Engineer: The target is a DUF86 domain-containing protein from unclassified Acidobacteriota.

Target sequence: MVADADIVRDRESHIRRYVGDLRDMAGISEAAFLENRERQYAVLHALQLAIEASVDIATHICAADNLGIPSSYAEAFDLLERAGIVDSTVATELRGMARFRNRIVHFYGEIDLRLVYGLLHNHLEDFDRYLAAIERYLSRKA

Starting minibinder sequence: PPPPPSSLLLLFRRIYRRKESNPDSISFQDVVDFFENFDDLIRRLRGSGAADPADVDEFASEFRRSRSSSAAEEVFERFFRRL

The predicted pose of the binder on its target:
């Protein structure tokens, strides 16, 4: 019995949409980003949603493959790494995403937006690497 | 007691100098590391009596509103020189 591919692929489509929105929103200078509060909130919210959807996929796979019950978002990704579903490089970035999400939900306006701008331009591909690993996992289970 | 200001300044410089020289190097973990250390410093300063809480709040606000890395560093250095 494989993980429910329809549930996983629904979440993947949401991640691709949120990442696409982030790429569109990254098309301004850092100075313009720091002046635009609406853009800042939209970016943080889209990052939160993309990370949460990534965790949803991980927890679904953990349950389907009986990998354990994660006690945190970061542990959900740890369990995928231990099972060989994601490699250590991808897992390290995913754990960083989990910690980032936990901070922005409590302190939405207090995070360093200069560093967030850097994330828009450097680390959106981490989502693509994760989705590629998930698609390889789904292919093996098929 | 609050952590030494030099250790947070070193973290700030390490992250921001990497950002300027190689923007691709800034990770989600770097953002969280800086946020947690900055937030911890602010809480400790407010609770310690080392500085007036209103002055600490003004510092934090000015730092966060800075429009460049160099402006933010200057705010940091100016505040901690007066302590």
């Amino acid at each position: 019995m494989v993980a429910d591919a329809d549930i996983v692929r629904d979440r993947e489509s949401h991640i691709r949409r949120y990442v696409g929105d982030l790429r569109d929103m990254a098309g301004i200078s850092e100075a313009a980003f720091l002046e635009n509060r609406e853009r800042q909130y939209a970016v943080l919210h889209a990052l939160q949603l993309a990370i949460e959807a990534s965790v949803d996929i991980a927890t679904h796979i953990c349950a389907a493959d009986n990998l354990g019950i994660p006690s945190s978002y970061a542990e959900a990704f740890d369990l995928l790494e231990r099972a060989g579903i994601v490699d250590s490089t991808v897992a390290t970035e995913l754990r960083g995403m989990a910690r980032f999400r936990n901070r922005i939900v409590h302190f939405y306006g207090e995070i360093d937006l200069r560093l967030v701008y850097g994330l828009l331009h450097n680390h959106l591909e981490d989502f693509d690497r994760y989705l590629a690993a998930i698609e390889r996992y789904l292919s093996r289970k098929a | 007691p609050p952590p030494p200001p030099s250790s947070l300044l070193l973290l700030f410089r390490r992250i921001y100098r990497r950002k300027e020289s190689n923007p691709d190097s800034i990770s989600f973990q770097d953002v969280v590391d800086f946020f947690e250390n900055f937030d911890d410093l602010i809480r400790r300063l407010r609770g310690s009596g080392a500085a007036d809480p209103a002055d600490v709040d003004e510092f934090a606000s000015e730092f966060r509103r800075s429009r460049s890395s160099s402006a933010a560093e200057e705010v940091f250095e100016r505040f901690f020189r007066r302590l």

Analyst: All structures and binding outcomes here are computed predictions, not laboratory measurements.

Engineer: In the binder's fourth helix, A72 just grazes the target's R114. Does A72->D strengthen or weaken the complex?

Analyst: It is predicted to weaken it, so the starting design remains our baseline. Aspartate near arginine looks attractive, but the mutant has no reliable pose, leaving no contacts to explain the loss.

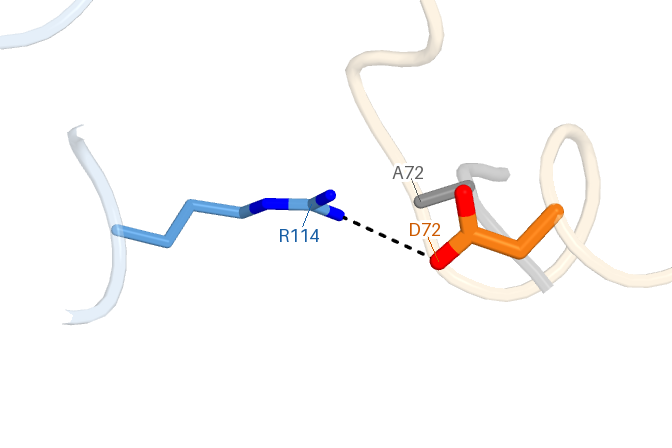
A72->D beside target R114, with the old side chain gray, the new one orange and the target's residues blue. Dashes in these pictures mark polar contacts in a single prediction; only those that persist from model to model count as bonds in the text.

Engineer: Binder Q29, in helix 2, lightly brushes target G96 and R99. If Q29->N were built, would it beat the baseline?

Analyst: Most likely, yes, by the prediction. N29 hydrogen-bonds to the target's R99 and the backbone of its T92. The shorter side chain apparently holds the same amide where it can reach both. N29 joins the baseline.

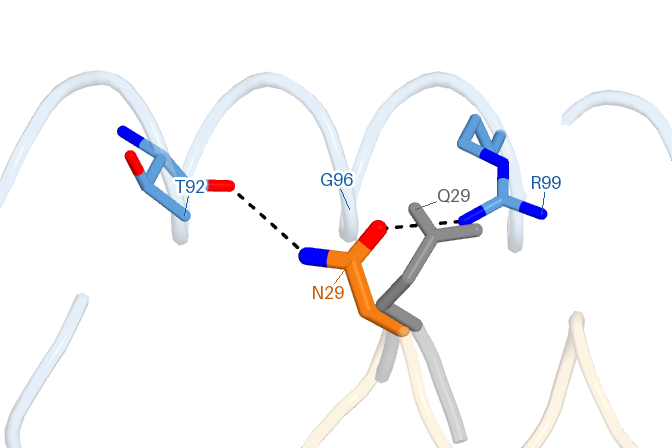
Q29->N with target T92, G96 and R99.

Engineer: The binder's loop residue R67 lies against target E35 in a salt bridge. Can you check whether R67->Q gives the target a stronger partner?

Analyst: The prediction is an equivalent partner, so R67 stays. Glutamine only skims target A31, L34 and E35, while binder D24 gains hydrogen bonds to target N122 and H123. Either these compensate or the salt bridge is worth little.

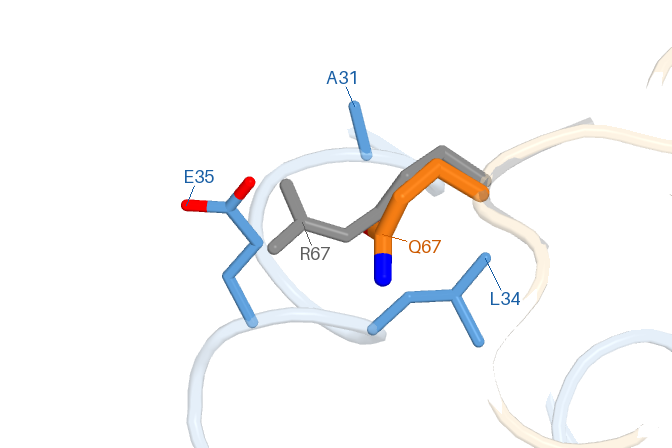
R67->Q with target A31, L34 and E35.

Engineer: Binder F28, in helix 2, nestles among target L47, G96, M97, F100, L119 and H123. How does F28->M change binding?

Analyst: It sharply erodes predicted binding, and we keep F28. Methionine retains only G96, M97 and L119 of that pocket, and binder V31 loses target F100 and I111. A slim, flexible chain probably cannot fill the space as an aromatic ring does.

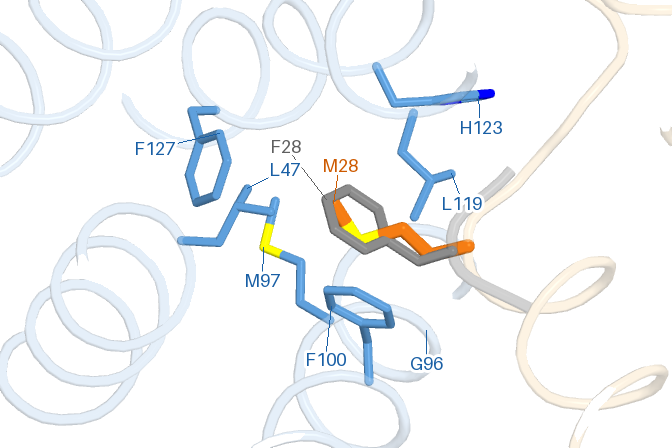
F28->M amid target residues including L47, M97, F100 and H123.

Engineer: Next is F28->D + V32->E + E36->V + R64->M. Beyond the pocket residue, binder V32 rests on target R99 and F100, binder E36 pairs with target R99 and R103, and binder R64, in helix 3, meets target E110. Is the complex strengthened or weakened?

Analyst: Greatly weakened in the prediction, so the baseline stands. No dependable pose emerges. Burying a carboxylate in a largely hydrophobic pocket is plausibly costly, but no single substitution can be blamed.

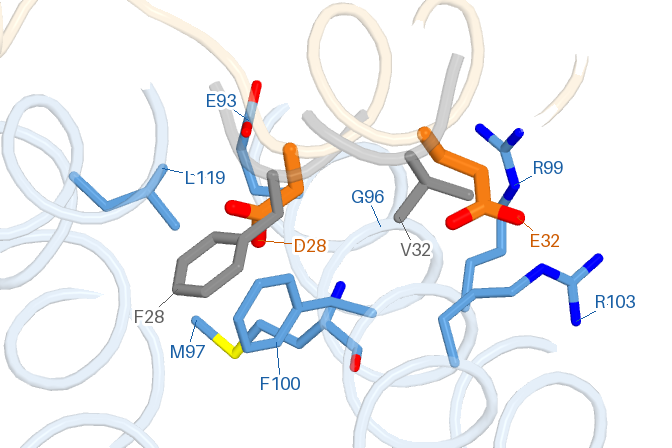
F28->D + V32->E laid onto the earlier design's pose, near target M97, R99, F100 and R103.

Engineer: Binder S25, in a loop, grazes target N122 and H123, and the backbone of binder F63 hydrogen-bonds to target R114. Would S25->V + E36->K + F63->Y + R64->Q outdo the baseline?

Analyst: Probably not; it is expected to fall far short, and we drop it. Its placement is uncertain. Lysine at binder position 36 might repel the target arginines that glutamate pairs with, though that effect is not isolated.

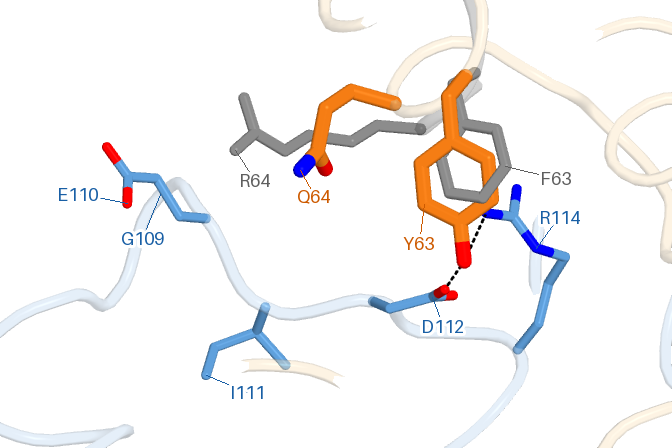
F63->Y + R64->Q near target E110, I111, D112 and R114.

Engineer: Binder K19 and D33 form salt bridges with target E30 and R99, respectively. In the loop between them, I26 hydrogen-bonds through its backbone to target H123, which binder S27 also touches. Does K19->E + I26->S + S27->W + D33->Q make a stronger partner?

Analyst: No, a much weaker one is predicted, with no trustworthy pose. Losing both charge pairs could hurt, as could altering the loop. None of it is kept.

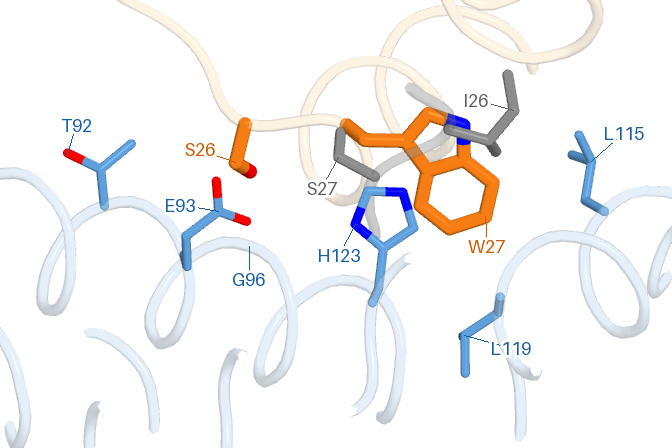
S27->W + I26->S near target E93, L115, L119 and H123.

Engineer: What does S27->W alone do to binding, at that spot against target H123?

Analyst: It severely erodes modelled binding, so S27 stays. Again the binder cannot be placed reliably, perhaps because the indole is too bulky here. This substitution could be enough to account for the previous result, although that doesn't clear the others.

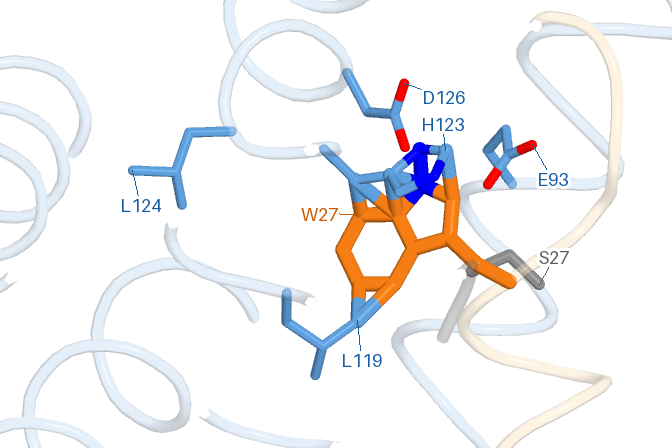
S27->W near target E93, L119, H123 and D126.

Engineer: I26->V + D33->M + R64->N + S68->K changes binder residues that meet target H123, R99, E110 and, faintly, R114, in that order. Does it strengthen or weaken the complex?

Analyst: It weakens the computed complex greatly, and the baseline holds. Methionine cannot keep the salt bridge to target R99, but without a credible pose the cause remains open.

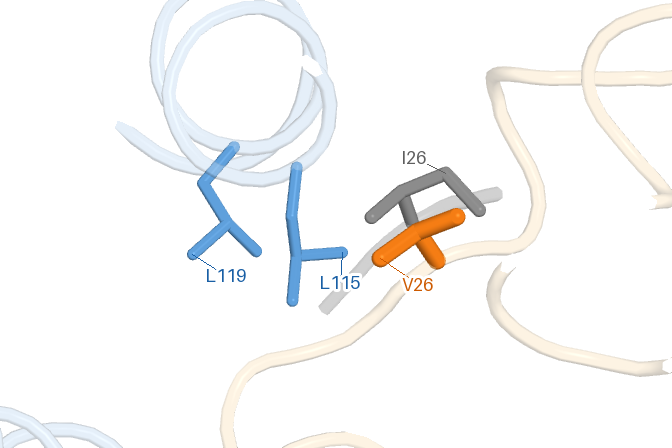
I26->V with target L115 and L119.

Engineer: Back to binder S27, lying against target H123. Assuming S27->A were built, would it beat the baseline?

Analyst: Probably not; it is predicted to fall short. Alanine still touches target H123, and binder D24 even gains a backbone hydrogen bond to it, so the contacts don't explain the loss. Serine, which we keep, may help shape the turn into helix 2.

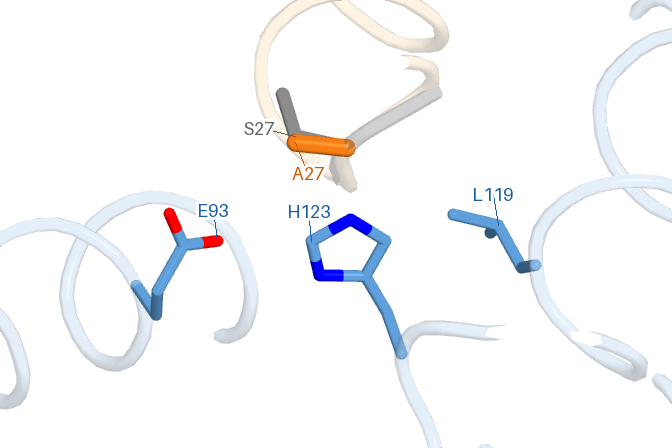
S27->A with target E93, L119 and H123.

Engineer: In helix 2, binder F34 contacts target D112 and L115, while binder F35 covers target R103, F107, E110 and I111. Can you check whether F28->I + F34->Y + F35->M + F63->L yields a stronger partner?

Analyst: The prediction is a weaker one, so nothing carries over. Binder I28 misses target L47 and F100, and binder Y34 keeps only target L115. Binder M35 lies on target F100, I111 and L115, and binder L63 preserves the backbone bond to target R114. Reduced aromatic packing is a plausible cause, but the substitutions cannot be separated.

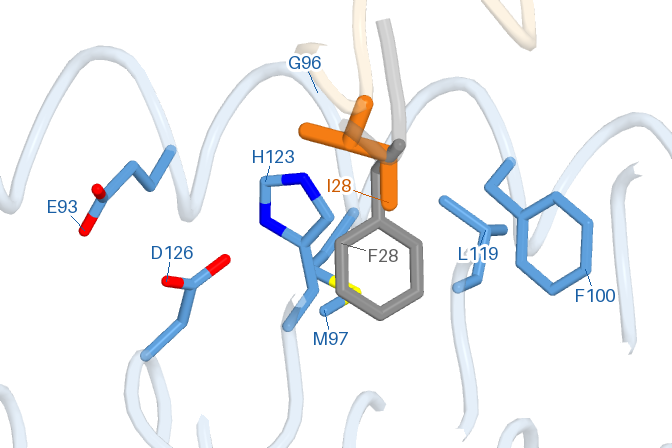
F28->I amid target G96, M97, F100, L119 and H123.

Engineer: Now F28->W + F63->Y + S66->A + R67->G. Binder F28 occupies the pocket, the backbones of binder F63 and S66 bond to target R114, and binder R67 pairs with target E35. Briefly, how does binding change?

Analyst: Predicted binding rises, and all four enter the baseline. W28 keeps the pocket contacts, adds target E93 and F127, and hydrogen-bonds to target D126. Y63 packs against and hydrogen-bonds to target D112 and R114. A66 retains its backbone bond, while G67 hardly reaches target L34. Both new rings combine packing with a hydrogen-bond donor, which may explain the gain, though neither is tested alone.

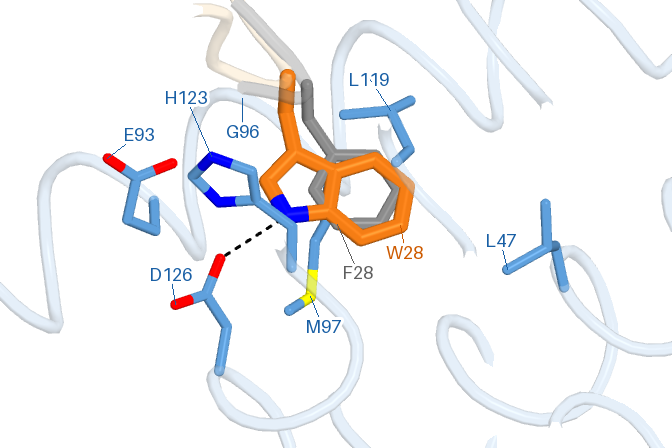
F28->W amid target residues including L47, E93, M97, H123 and D126.

Engineer: With binder G67 only skimming target L34, does the reversal G67->R strengthen or weaken the complex?

Analyst: Neither, as modelled, so G67 stays. The salt bridge to target E35 returns without benefit. Together with the glutamine result, this suggests that the pair contributes little, as is common for charges exposed to water.

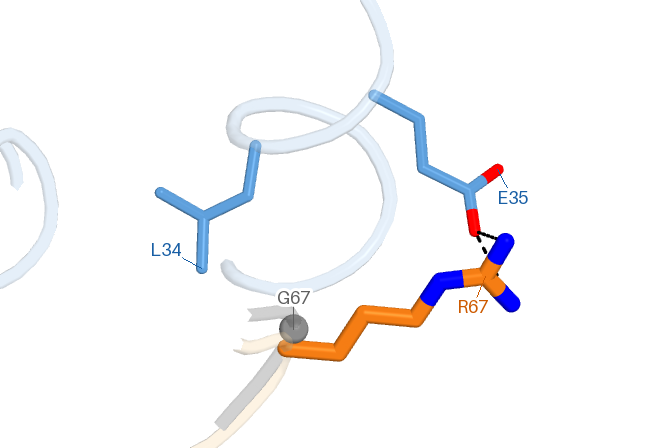
G67->R with target L34 and E35.

Engineer: Binder R64, in helix 3, leans on target E110. Would an R64->Y mutant bind better than the baseline?

Analyst: Most likely, yes, and by a large predicted margin. Y64 lies against both E110 and I111 of the target, and binder K19 gains contact with target R114. A flat ring probably suits this target loop better than a flexible charged chain, despite the nearby glutamate. Y64 is carried forward.

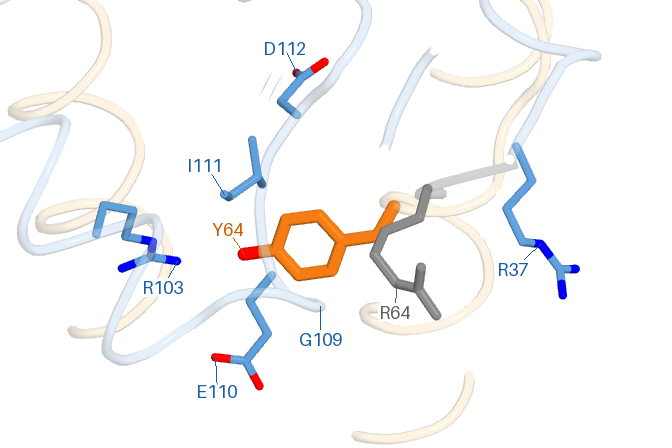
R64->Y near target G109, E110, I111 and D112.

Engineer: Binder D39, in helix 2, forms a salt bridge with target R103 but sits near the like charge of target E110. Does D39->A give a stronger partner?

Analyst: No, a weaker one is expected, and D39 stays. Alanine makes no lasting target contact, and binder F35 loses target F100, although binder Y64 gains a hydrogen bond to the backbone of target E110. The aspartate's attraction seems to outweigh its repulsion.

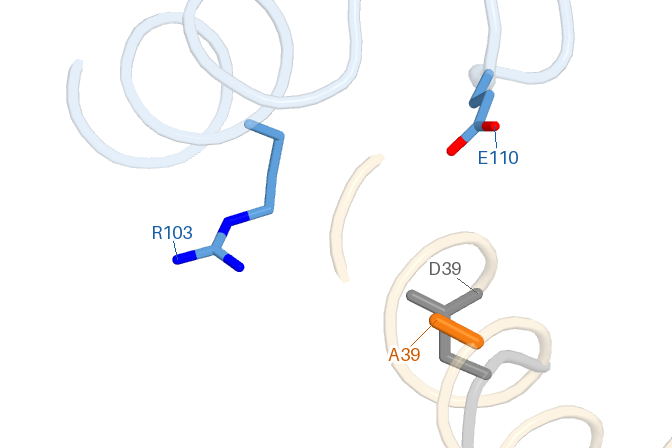
D39->A with target R103 and E110.

Engineer: Binder Y16, in helix 1, hydrogen-bonds to target D112 and R114. Binder I26 and S27 adjoin target H123, and binder F34 touches target L115. How does Y16->F + I26->V + S27->T + F34->M affect binding?

Analyst: Predicted binding drops steeply, so the baseline is unchanged. All four new residues touch the target, but F16 lacks the hydroxyl and loses the hydrogen bonds. Binder N29 also loses its bond to target T92. Packing may be a poor replacement for those polar links, though the blame could be shared.

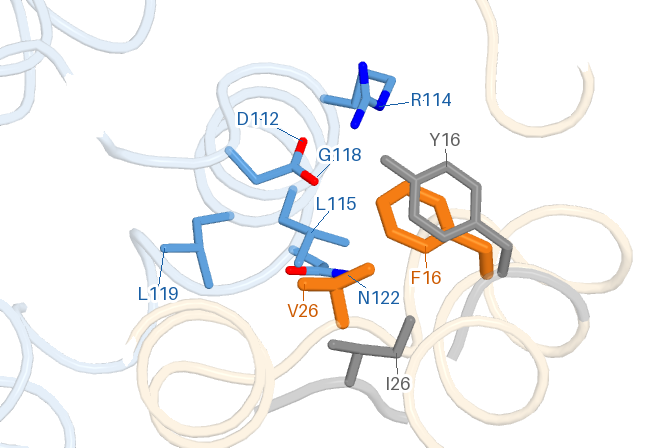
Y16->F + I26->V near target D112, R114, L115 and L119.

Engineer: The binder's loop residue P23 makes only glancing contact with target N122. Does P23->V strengthen or weaken the complex?

Analyst: It is predicted to weaken it greatly, and we keep P23. Valine has no steady target contact. Binder D24 loses its hold on target N122 and H123, and binder S25 engages them instead. Proline's rigid backbone probably sets the shape of this loop.

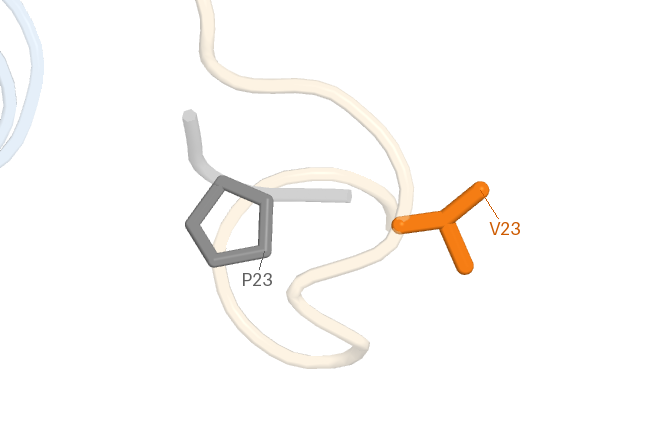
P23->V with the old binder laid onto the new pose and no target residue close enough to draw.

Engineer: In that loop, binder D24 touches target N122 and, like binder I26, bonds through its backbone to target H123. Binder F34 rests on target L115. If built, would P23->L + D24->T + I26->R + F34->W beat the baseline?

Analyst: Probably not; its computed binding falls far short. L23 has no stable target contact, T24's backbone bonds to target N122, and R26 and W34 both lie on target L115. Binder I15 loses that leucine, and binder Y16 loses its hydrogen bonds. Removing the proline or crowding the leucine could each contribute.

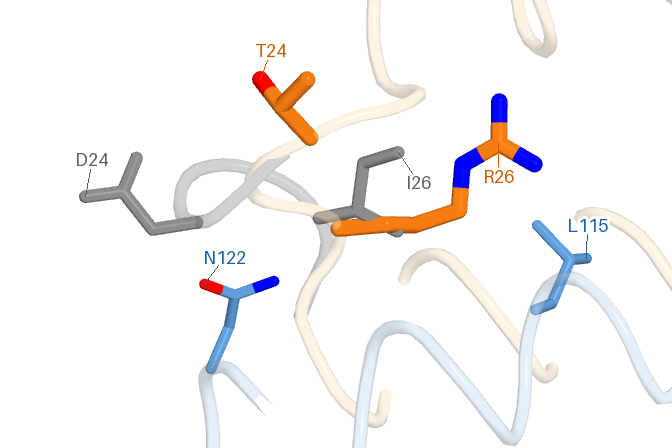
I26->R + D24->T with target L115 and N122.

Engineer: Which design is best overall?

Analyst: The one carrying Q29->N + F28->W + F63->Y + S66->A + R67->G + R64->Y. It is predicted to bind far better than the start, with a confidently modelled interface.

Final sequence: PPPPPSSLLLLFRRIYRRKESNPDSISWNDVVDFFENFDDLIRRLRGSGAADPADVDEFASEYYRAGSSSAAEEVFERFFRRL

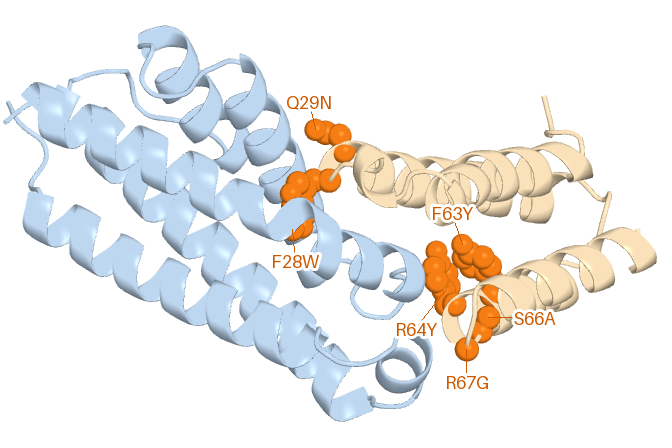
The final complex, with the target pale blue, the binder pale orange and side chains that differ from the start as orange spheres.

Engineer: What does this target want from a binder?

Analyst: The predictions favor a large aromatic at binder position 28, with tryptophan filling the pocket around target M97, F100 and L119 and reaching target D126. Binder I15, V31, V32, F34 and F35 extend the hydrophobic face. Tyrosine at binder position 64 suits target E110 and I111, while binder Y16 and Y63 supply hydrogen bonds around target D112 and R114. The target's R99 and R103 are met by a short amide at binder position 29 and acids at 33, 36 and 39. Binder position 67 is tolerant.

They disfavor nonaromatic replacements at binder position 28, aspartate at 72 and removing the acid at 39. They also favor leaving the binder's P23 and S27 alone, since these loop residues seem to matter more than their modest contacts suggest.